The target was a DUF1579 domain-containing protein from Alphaproteobacteria.

Target sequence: MEAQTEREQSPEEGWLRRLVGEWNVEAPAPDGEGTIKGRETARLFGSWVLLEGSSQMPDGSVHASLMTLGFDPARGRVVGNWVGSMMSHLWVYEGGLDAAGTTLTLDTSGPAMDGSGASADYQDVITFEGEDTRILTSRQRQPDGAWRDLFCVRYSREG

Starting minibinder sequence: MTKREKKREKFWSEYNPLKEYIKELNKRLEEYPNDPEIRREILLKIDQAFMEILMLFDVFVYN

In silico complex, binder last:
Amino acid sequence: MEAQTEREQSPEEGWLRRLVGEWNVEAPAPDGEGTIKGRETARLFGSWVLLEGSSQMPDGSVHASLMTLGFDPARGRVVGNWVGSMMSHLWVYEGGLDAAGTTLTLDTSGPAMDGSGASADYQDVITFEGEDTRILTSRQRQPDGAWRDLFCVRYSREG
Amino acid sequence: MTKREKKREKFWSEYNPLKEYIKELNKRLEEYPNDPEIRREILLKIDQAFMEILMLFDVFVYN
């Protein structure tokens, strides 16, 4: 008897699997001296993608991160979280793909950047440029409802 | 001094105090192992200070 495959993989699941691999990470250095560099290893854990990252800060210290992403079929949404080694706040994600299936937008919230302790809304927006490059743009929701770009990070697949 | 060198010095003059503030907060956190209310306050301040650093990166990279 043949084992039956019950479901076709969703576009979101297919998109998330493209993250799997080893990545070099680069962002512009704020002091004008080259680039901030890091690495990310992404692997499957069942239907989830687990992403372990590290980046070198301008002072030479290394900050680590863990991200988990998956597709929630009951909601039809991508869900997950992010934690950083120096923070206590758990960033909880919910998002989805654009109509073209090329860009994932993840909604989250956390401490405002003014140091007040208030909560603010943020998005992490991820776009593939072919299979070997992706761009992450973080942005913050402004009082007028517009989004302001905060930083942009380039990921290039290793090997 | 070049414009690039002046921008670099200005970045560090703003980044270094935030870094030292976080370092002091972490030191204080170690001084209160058994006081959950004090520890909560310190941990929240560390998160807030890190968000200020992210804003600083945004200002100097994209403005």

No binding was measured here; every structure and effect described is a prediction.

The first design carried F11I/Y15H/F50S/E52K, and computed binding went down sharply. In the starting binder, F11 had rested against the target's P30, D31 and P58, Y15 against its D59, F50 against its M86 and M87, and E52 against its G115. The variant could not be placed reliably, so lost aromatic packing was only a plausible cause.

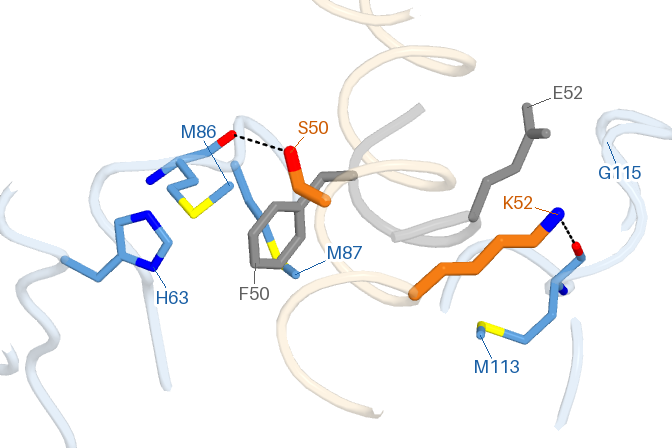
F50S and E52K near target H63, M86, M87 and G115, with old side chains gray, new ones orange and target residues blue. In every panel, a dashed line is a polar contact in that particular model; the text follows the consensus of the predictions, so the two can differ.

M55E/D58A was predicted to bind better and became the parent sequence. The salt bridge to target R148 moved from binder position 58 to 55. E55 still touched target M113, as the methionine had, and A58 stayed against target L150. Removing a carboxylate from beside that leucine may have helped, but the two edits were not separated.

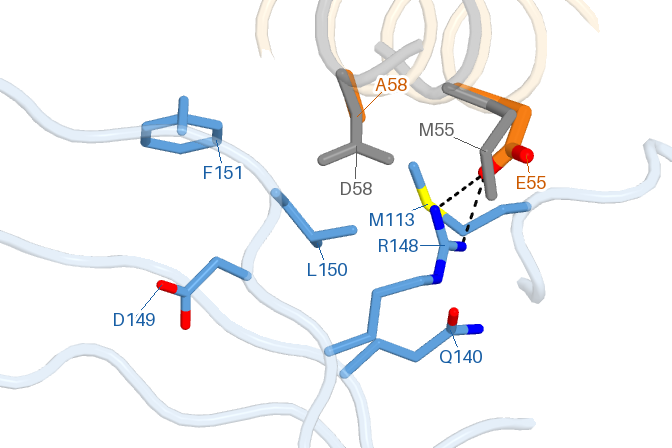
M55E and D58A beside target M113, R148 and L150.

Y15K/K19G made a far poorer predicted binder. In the parent sequence, Y15 lay against target P58 and K19 formed a salt bridge with target D59. The variant's placement was uncertain, but glycine cannot make that bridge and may also have weakened the first helix.

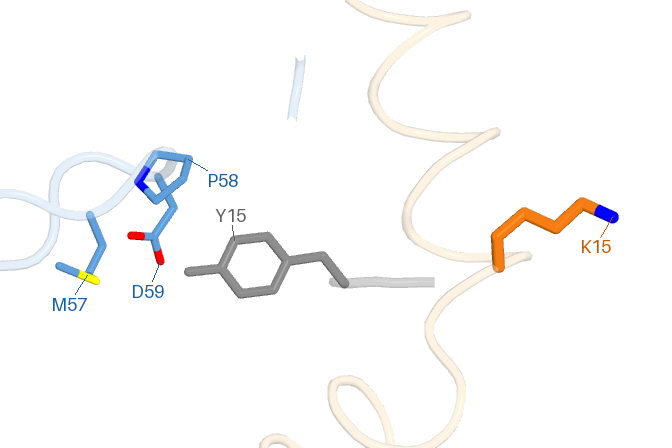
Y15K laid onto the earlier design's pose, near target M57, P58 and D59.

The calculation strongly disfavored F50A/M51I/E52A/F60V. Binder M51 had nestled among target M87, W91, P111, M113 and Y122, while F50, E52 and F60 had met the target's M86/M87 pair, G115 and P30, respectively. No dependable complex emerged. Removing both rings and replacing a flexible methionine with a branched residue probably spoiled the hydrophobic fit.

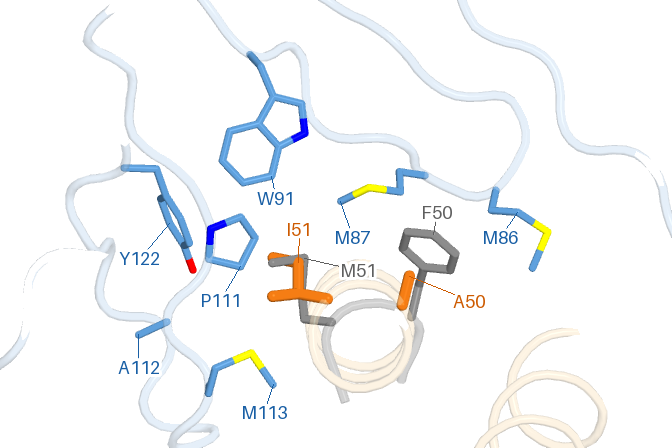
M51I and F50A among target M86, M87, W91, P111, M113 and Y122.

With Q48D/L54M, predicted affinity was essentially unchanged. The shorter D48 kept target G115 but no longer reached G117, and binder position 54 traded target M113 for F151. One nonpolar partner apparently served about as well as the other, and neither edit was kept.

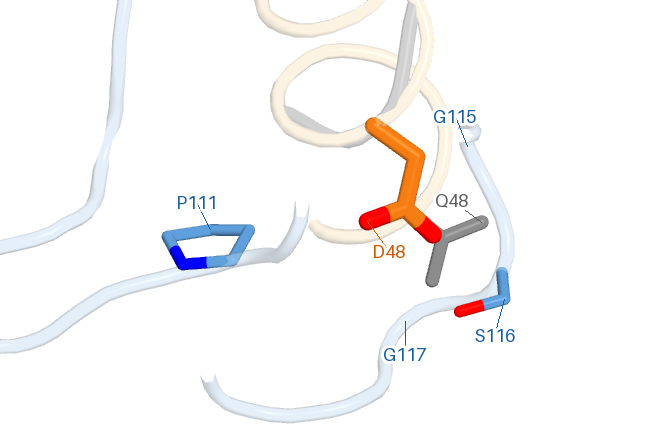
Q48D beside target G115, S116 and G117.

R28E/L54I/F57E/V61L also left computed binding about level. I54 added target L150 and F151 to its M113 contact, E57 lost target I36 but kept P30 and P58, and L61 stayed on target P28 and P30. Binder position 28 had no lasting partner either way. Binder Y62 lost its hydrogen bond to the target's C152 backbone, so gains and losses may have cancelled.

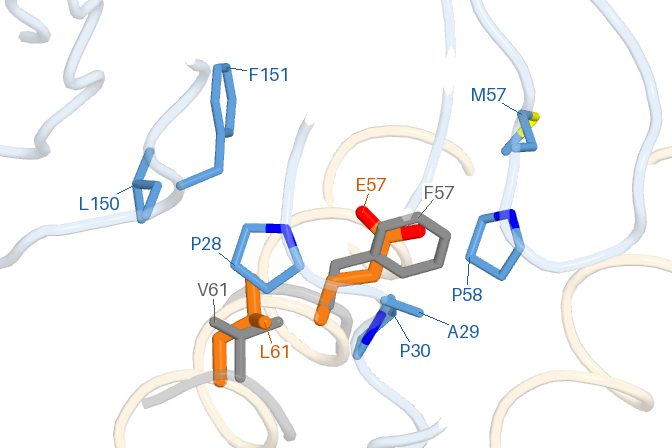
V61L and F57E near target P28, P30 and P58.

The design with F50Y/E55K was neither favored nor disfavored by the calculation. Y50 kept target M86 and M87 and added H63, and binder Y15 gained a hydrogen bond to target D59. K55 still lay on target M113 but gave up the bridge to R148. Either that bridge mattered little or the new contacts made up for it.

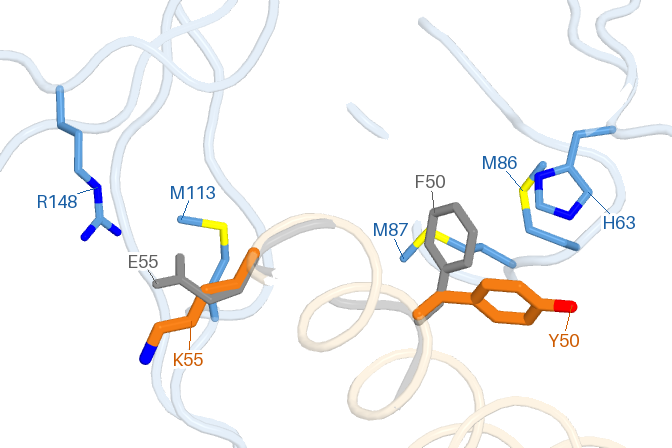
F50Y and E55K with target H63, M86, M87, M113 and R148.

For F11L/D47G/E52M/F60M, predicted affinity was much lower. Binder D47 had hydrogen-bonded to the backbone of target S88 and H89, which glycine has no side chain to do. F11 and F60 had both touched target P30, and E52 target G115. Losing the aspartate or the F11 ring could explain the drop, but the complex was too uncertain to tell.

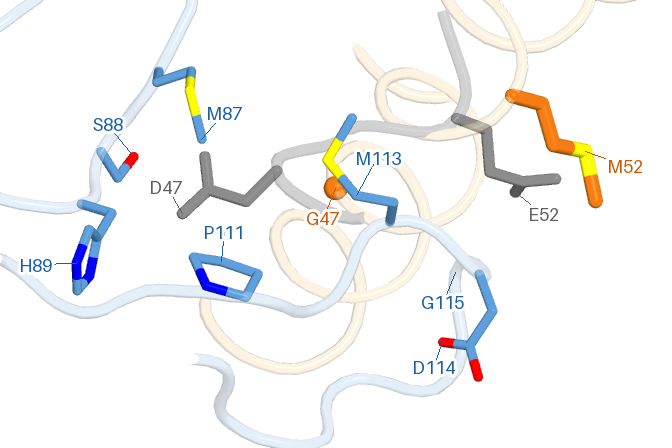
E52M and D47G laid onto the earlier design's pose, near target S88, H89 and G115.

D47E/Q48R was predicted to bind worse. E47 kept the backbone hydrogen bond to target H89, lost the one to S88, and leaned on P111 instead of M87 and S88. R48 touched target G115 and G117 as the glutamine had. Binder M51 also lost target Y122, and binder R4 its bridge to target E33. The charge at 47 was conserved, which suggested that this loop needed aspartate's shorter reach.

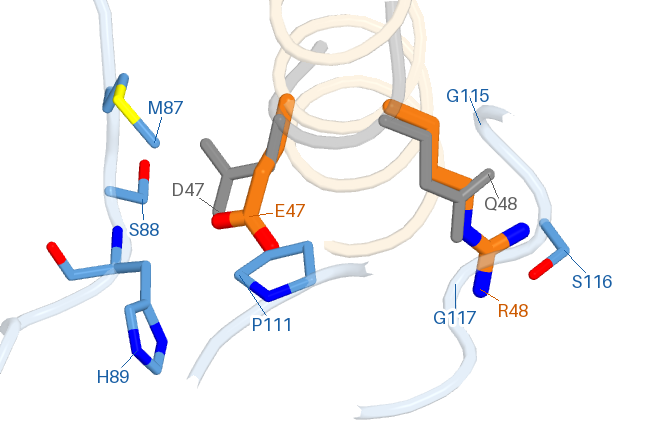
D47E and Q48R beside target S88, H89, P111, G115 and G117.

With R4H/E55D, computed binding held steady. H4 replaced the salt bridge to target E33 with a hydrogen bond and touched G32, while D55 preserved both the contact with target M113 and the bridge to R148. The length of the acid seemed to matter little here.

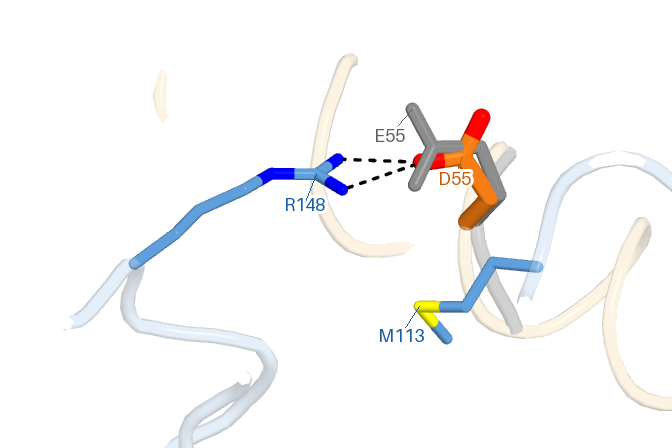
E55D next to target M113 and R148.

Q48S/L54M/E55W/A58Y was predicted to bind about as well as the parent sequence. W55 stayed on target M113 without a salt bridge, and Y58 spread from target L150 onto R148 and F151. S48 lost target G117, and M54 again swapped target M113 for F151. This patch apparently had room for large rings, though the design gained nothing overall.

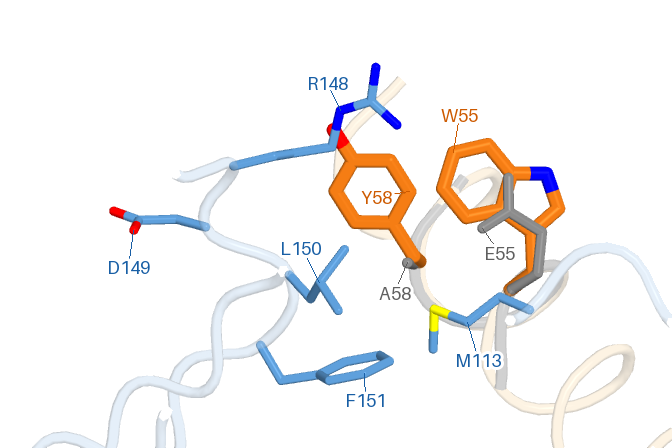
A58Y and E55W near target M113, R148, L150 and F151.

After I46V/E52M, computed binding went down steeply. The local contacts did not explain it: binder position 46 only grazed target M86 before and after, and M52 met target G115 as the glutamate had. The losses appeared on the binder's first helix, where R4 and R8 let go of target E33 and F11 left target P30.

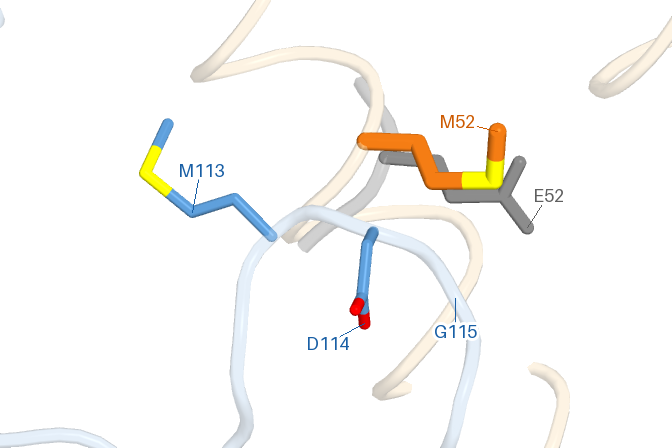
E52M beside target M113, D114 and G115.

F50W/V61T made no real difference to predicted affinity. W50 kept target M86 and M87, reached H63 and hydrogen-bonded to the M86 backbone, as an indole can and a phenyl ring cannot. The more polar T61 held target P28 but lost P30, which may have offset the gain.

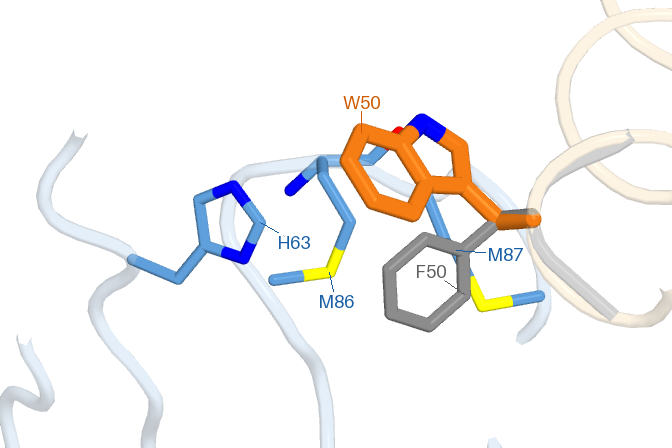
F50W against target H63, M86 and M87.

N26E/P36S/F50Y/V61T likewise gave a comparable predicted binder. Binder positions 26 and 36 had no persistent contact with the target in either form. Y50 again added target H63, and T61 again lost target P30, so much the same trade may have been at work.

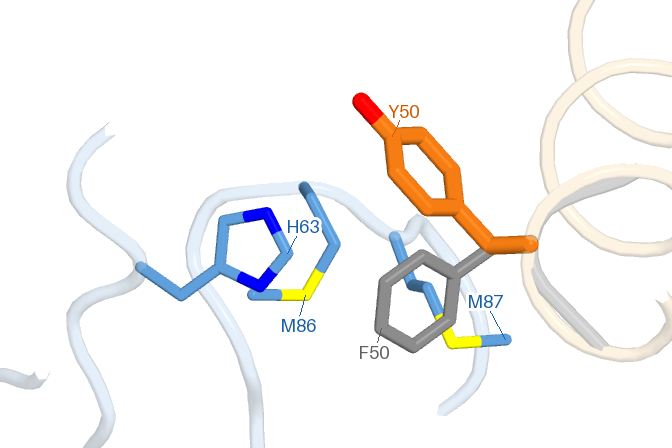
F50Y against target H63, M86 and M87.

R4K/K27E/F57H/Y62K left computed binding roughly where it was. K4 gave up the salt bridge to target E33 and merely brushed G32, while H57 kept target P30 but lost I36 and P58. Binder Y62 had lain on target L150 and F151 and bonded to the C152 backbone; K62 instead touched target D149 and bonded to its backbone. Binder position 27 had no lasting partner in either form, and binder A58 picked up target F151. The new contacts may have compensated, or the lost ones may have contributed little.

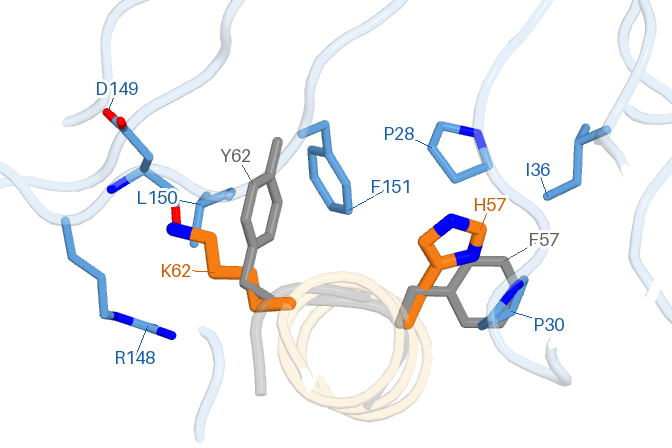
F57H and Y62K near target P30, I36, D149, L150 and F151.

With F50W/E52M/F60M/V61L, predicted affinity was higher, and this design became the parent sequence. W50 again added target H63 and the hydrogen bond to the M86 backbone, while L61 kept target P28 and P30 and extended to F151. M52 and M60 retained their predecessors' partners, target G115 and P30, and binder Y62 lost its bond to the target's C152 backbone. Pairing the tryptophan with a larger nonpolar residue at 61 may have helped. Each of these edits had appeared in a design that did not improve, however, so none could take the credit alone.

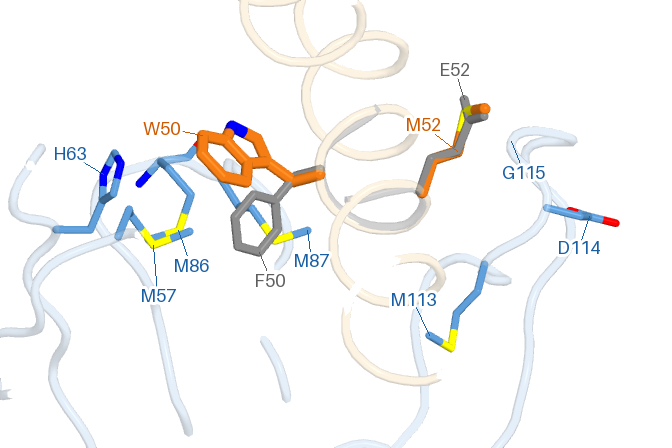
F50W and E52M with target H63, M86, M87 and G115.

F11I/M51F was predicted to bind far worse. In the parent sequence, F11 covered target P30, D31 and P58, and M51 filled the pocket formed by target M87, W91, P111, M113 and Y122. The variant had no trustworthy pose. A rigid phenyl ring may not have fitted where methionine could bend, and isoleucine may have been too small to span the two prolines.

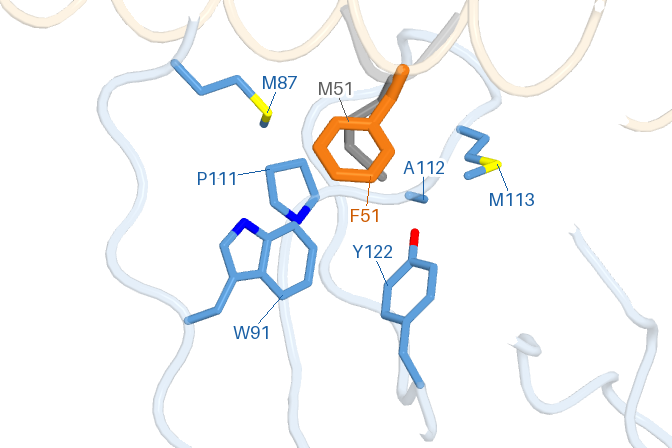
M51F among target M87, W91, P111, M113 and Y122.

F11W/K19H/D47I/Q48Y was heavily disfavored by the calculation. Binder K19 had paired with target D59 and hydrogen-bonded to S61, and binder D47 had held the backbone of target S88 and H89. F11 had sat on target P30, D31 and P58, and Q48 on target G117. The new contacts could not be established, but isoleucine has no polar group to offer the loop, and a shorter, mostly neutral histidine was probably a weak substitute for lysine.

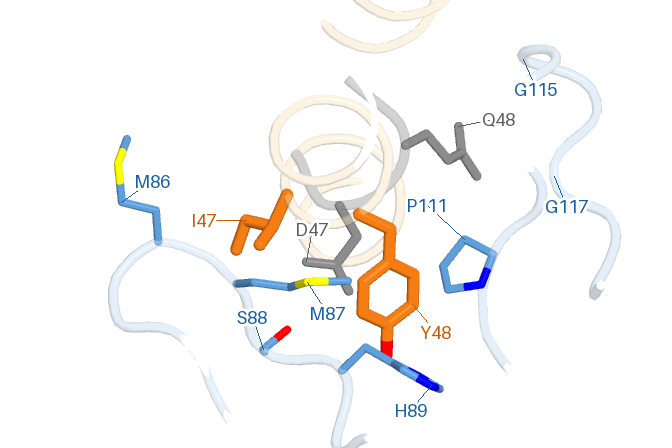
D47I and Q48Y near target M87, S88, H89, G115 and G117.

R4I/F11I gave a poorer predicted binder. Neither isoleucine kept a regular contact with the target, so the bridge from R4 to target E33 disappeared along with the packing of F11 on target P30, D31 and P58. Binder W12 also lost its hydrogen bond to target D31 and its contact with P58, although binder R8 took over the bridge to target E33. Since R4H and R4K had given up that bridge in designs that held level, the missing ring at 11 was the likelier cause.

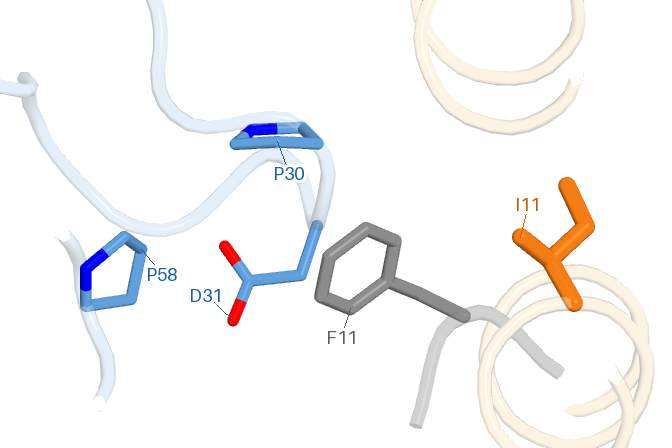
F11I beside target P30, D31 and P58.

The best design overall carried F50W/E52M/M55E/D58A/F60M/V61L and was predicted to bind far better than the starting minibinder, with a confidently modelled interface.

Final minibinder sequence: MTKREKKREKFWSEYNPLKEYIKELNKRLEEYPNDPEIRREILLKIDQAWMMILELFAVMLYN

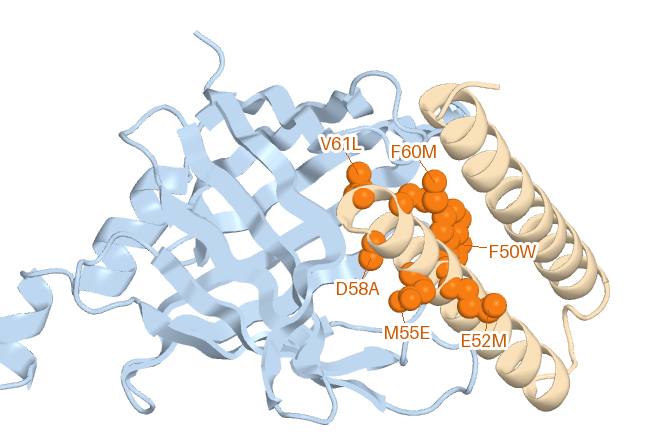
The whole final complex, with the target pale blue, the binder pale orange and the side chains that differ from the start shown as orange spheres.

Taken together, the predictions favored a largely nonpolar face on the binder's second helix, held by a few polar contacts. At its center were a flexible methionine at 51, in the pocket around target W91 and Y122, and a short aspartate at 47, bonded to the backbone of target S88 and H89. Binder position 50 suited an aromatic ring against target M86 and M87, with tryptophan adding a backbone hydrogen bond, and leucine at 61 reached target P28, P30 and F151. An acid at 55 facing target R148 was favored together with alanine at 58, although both positions later accepted quite different residues. Binder positions 54, 57 and 62 were also tolerant.

On the first helix, the predictions favored keeping phenylalanine at 11 against target P30 and P58, with Y15 and the positive K19 facing target D59. Every design that altered binder position 11, 15, 19, 47 or 51 was a poorer predicted binder, though none of these was changed alone. With that caveat, the edits to avoid were those that replaced the rings at 11 and 15, removed the charge at 19, lengthened or removed the acid at 47, put a small residue at 50, or placed a branched or aromatic side chain at 51.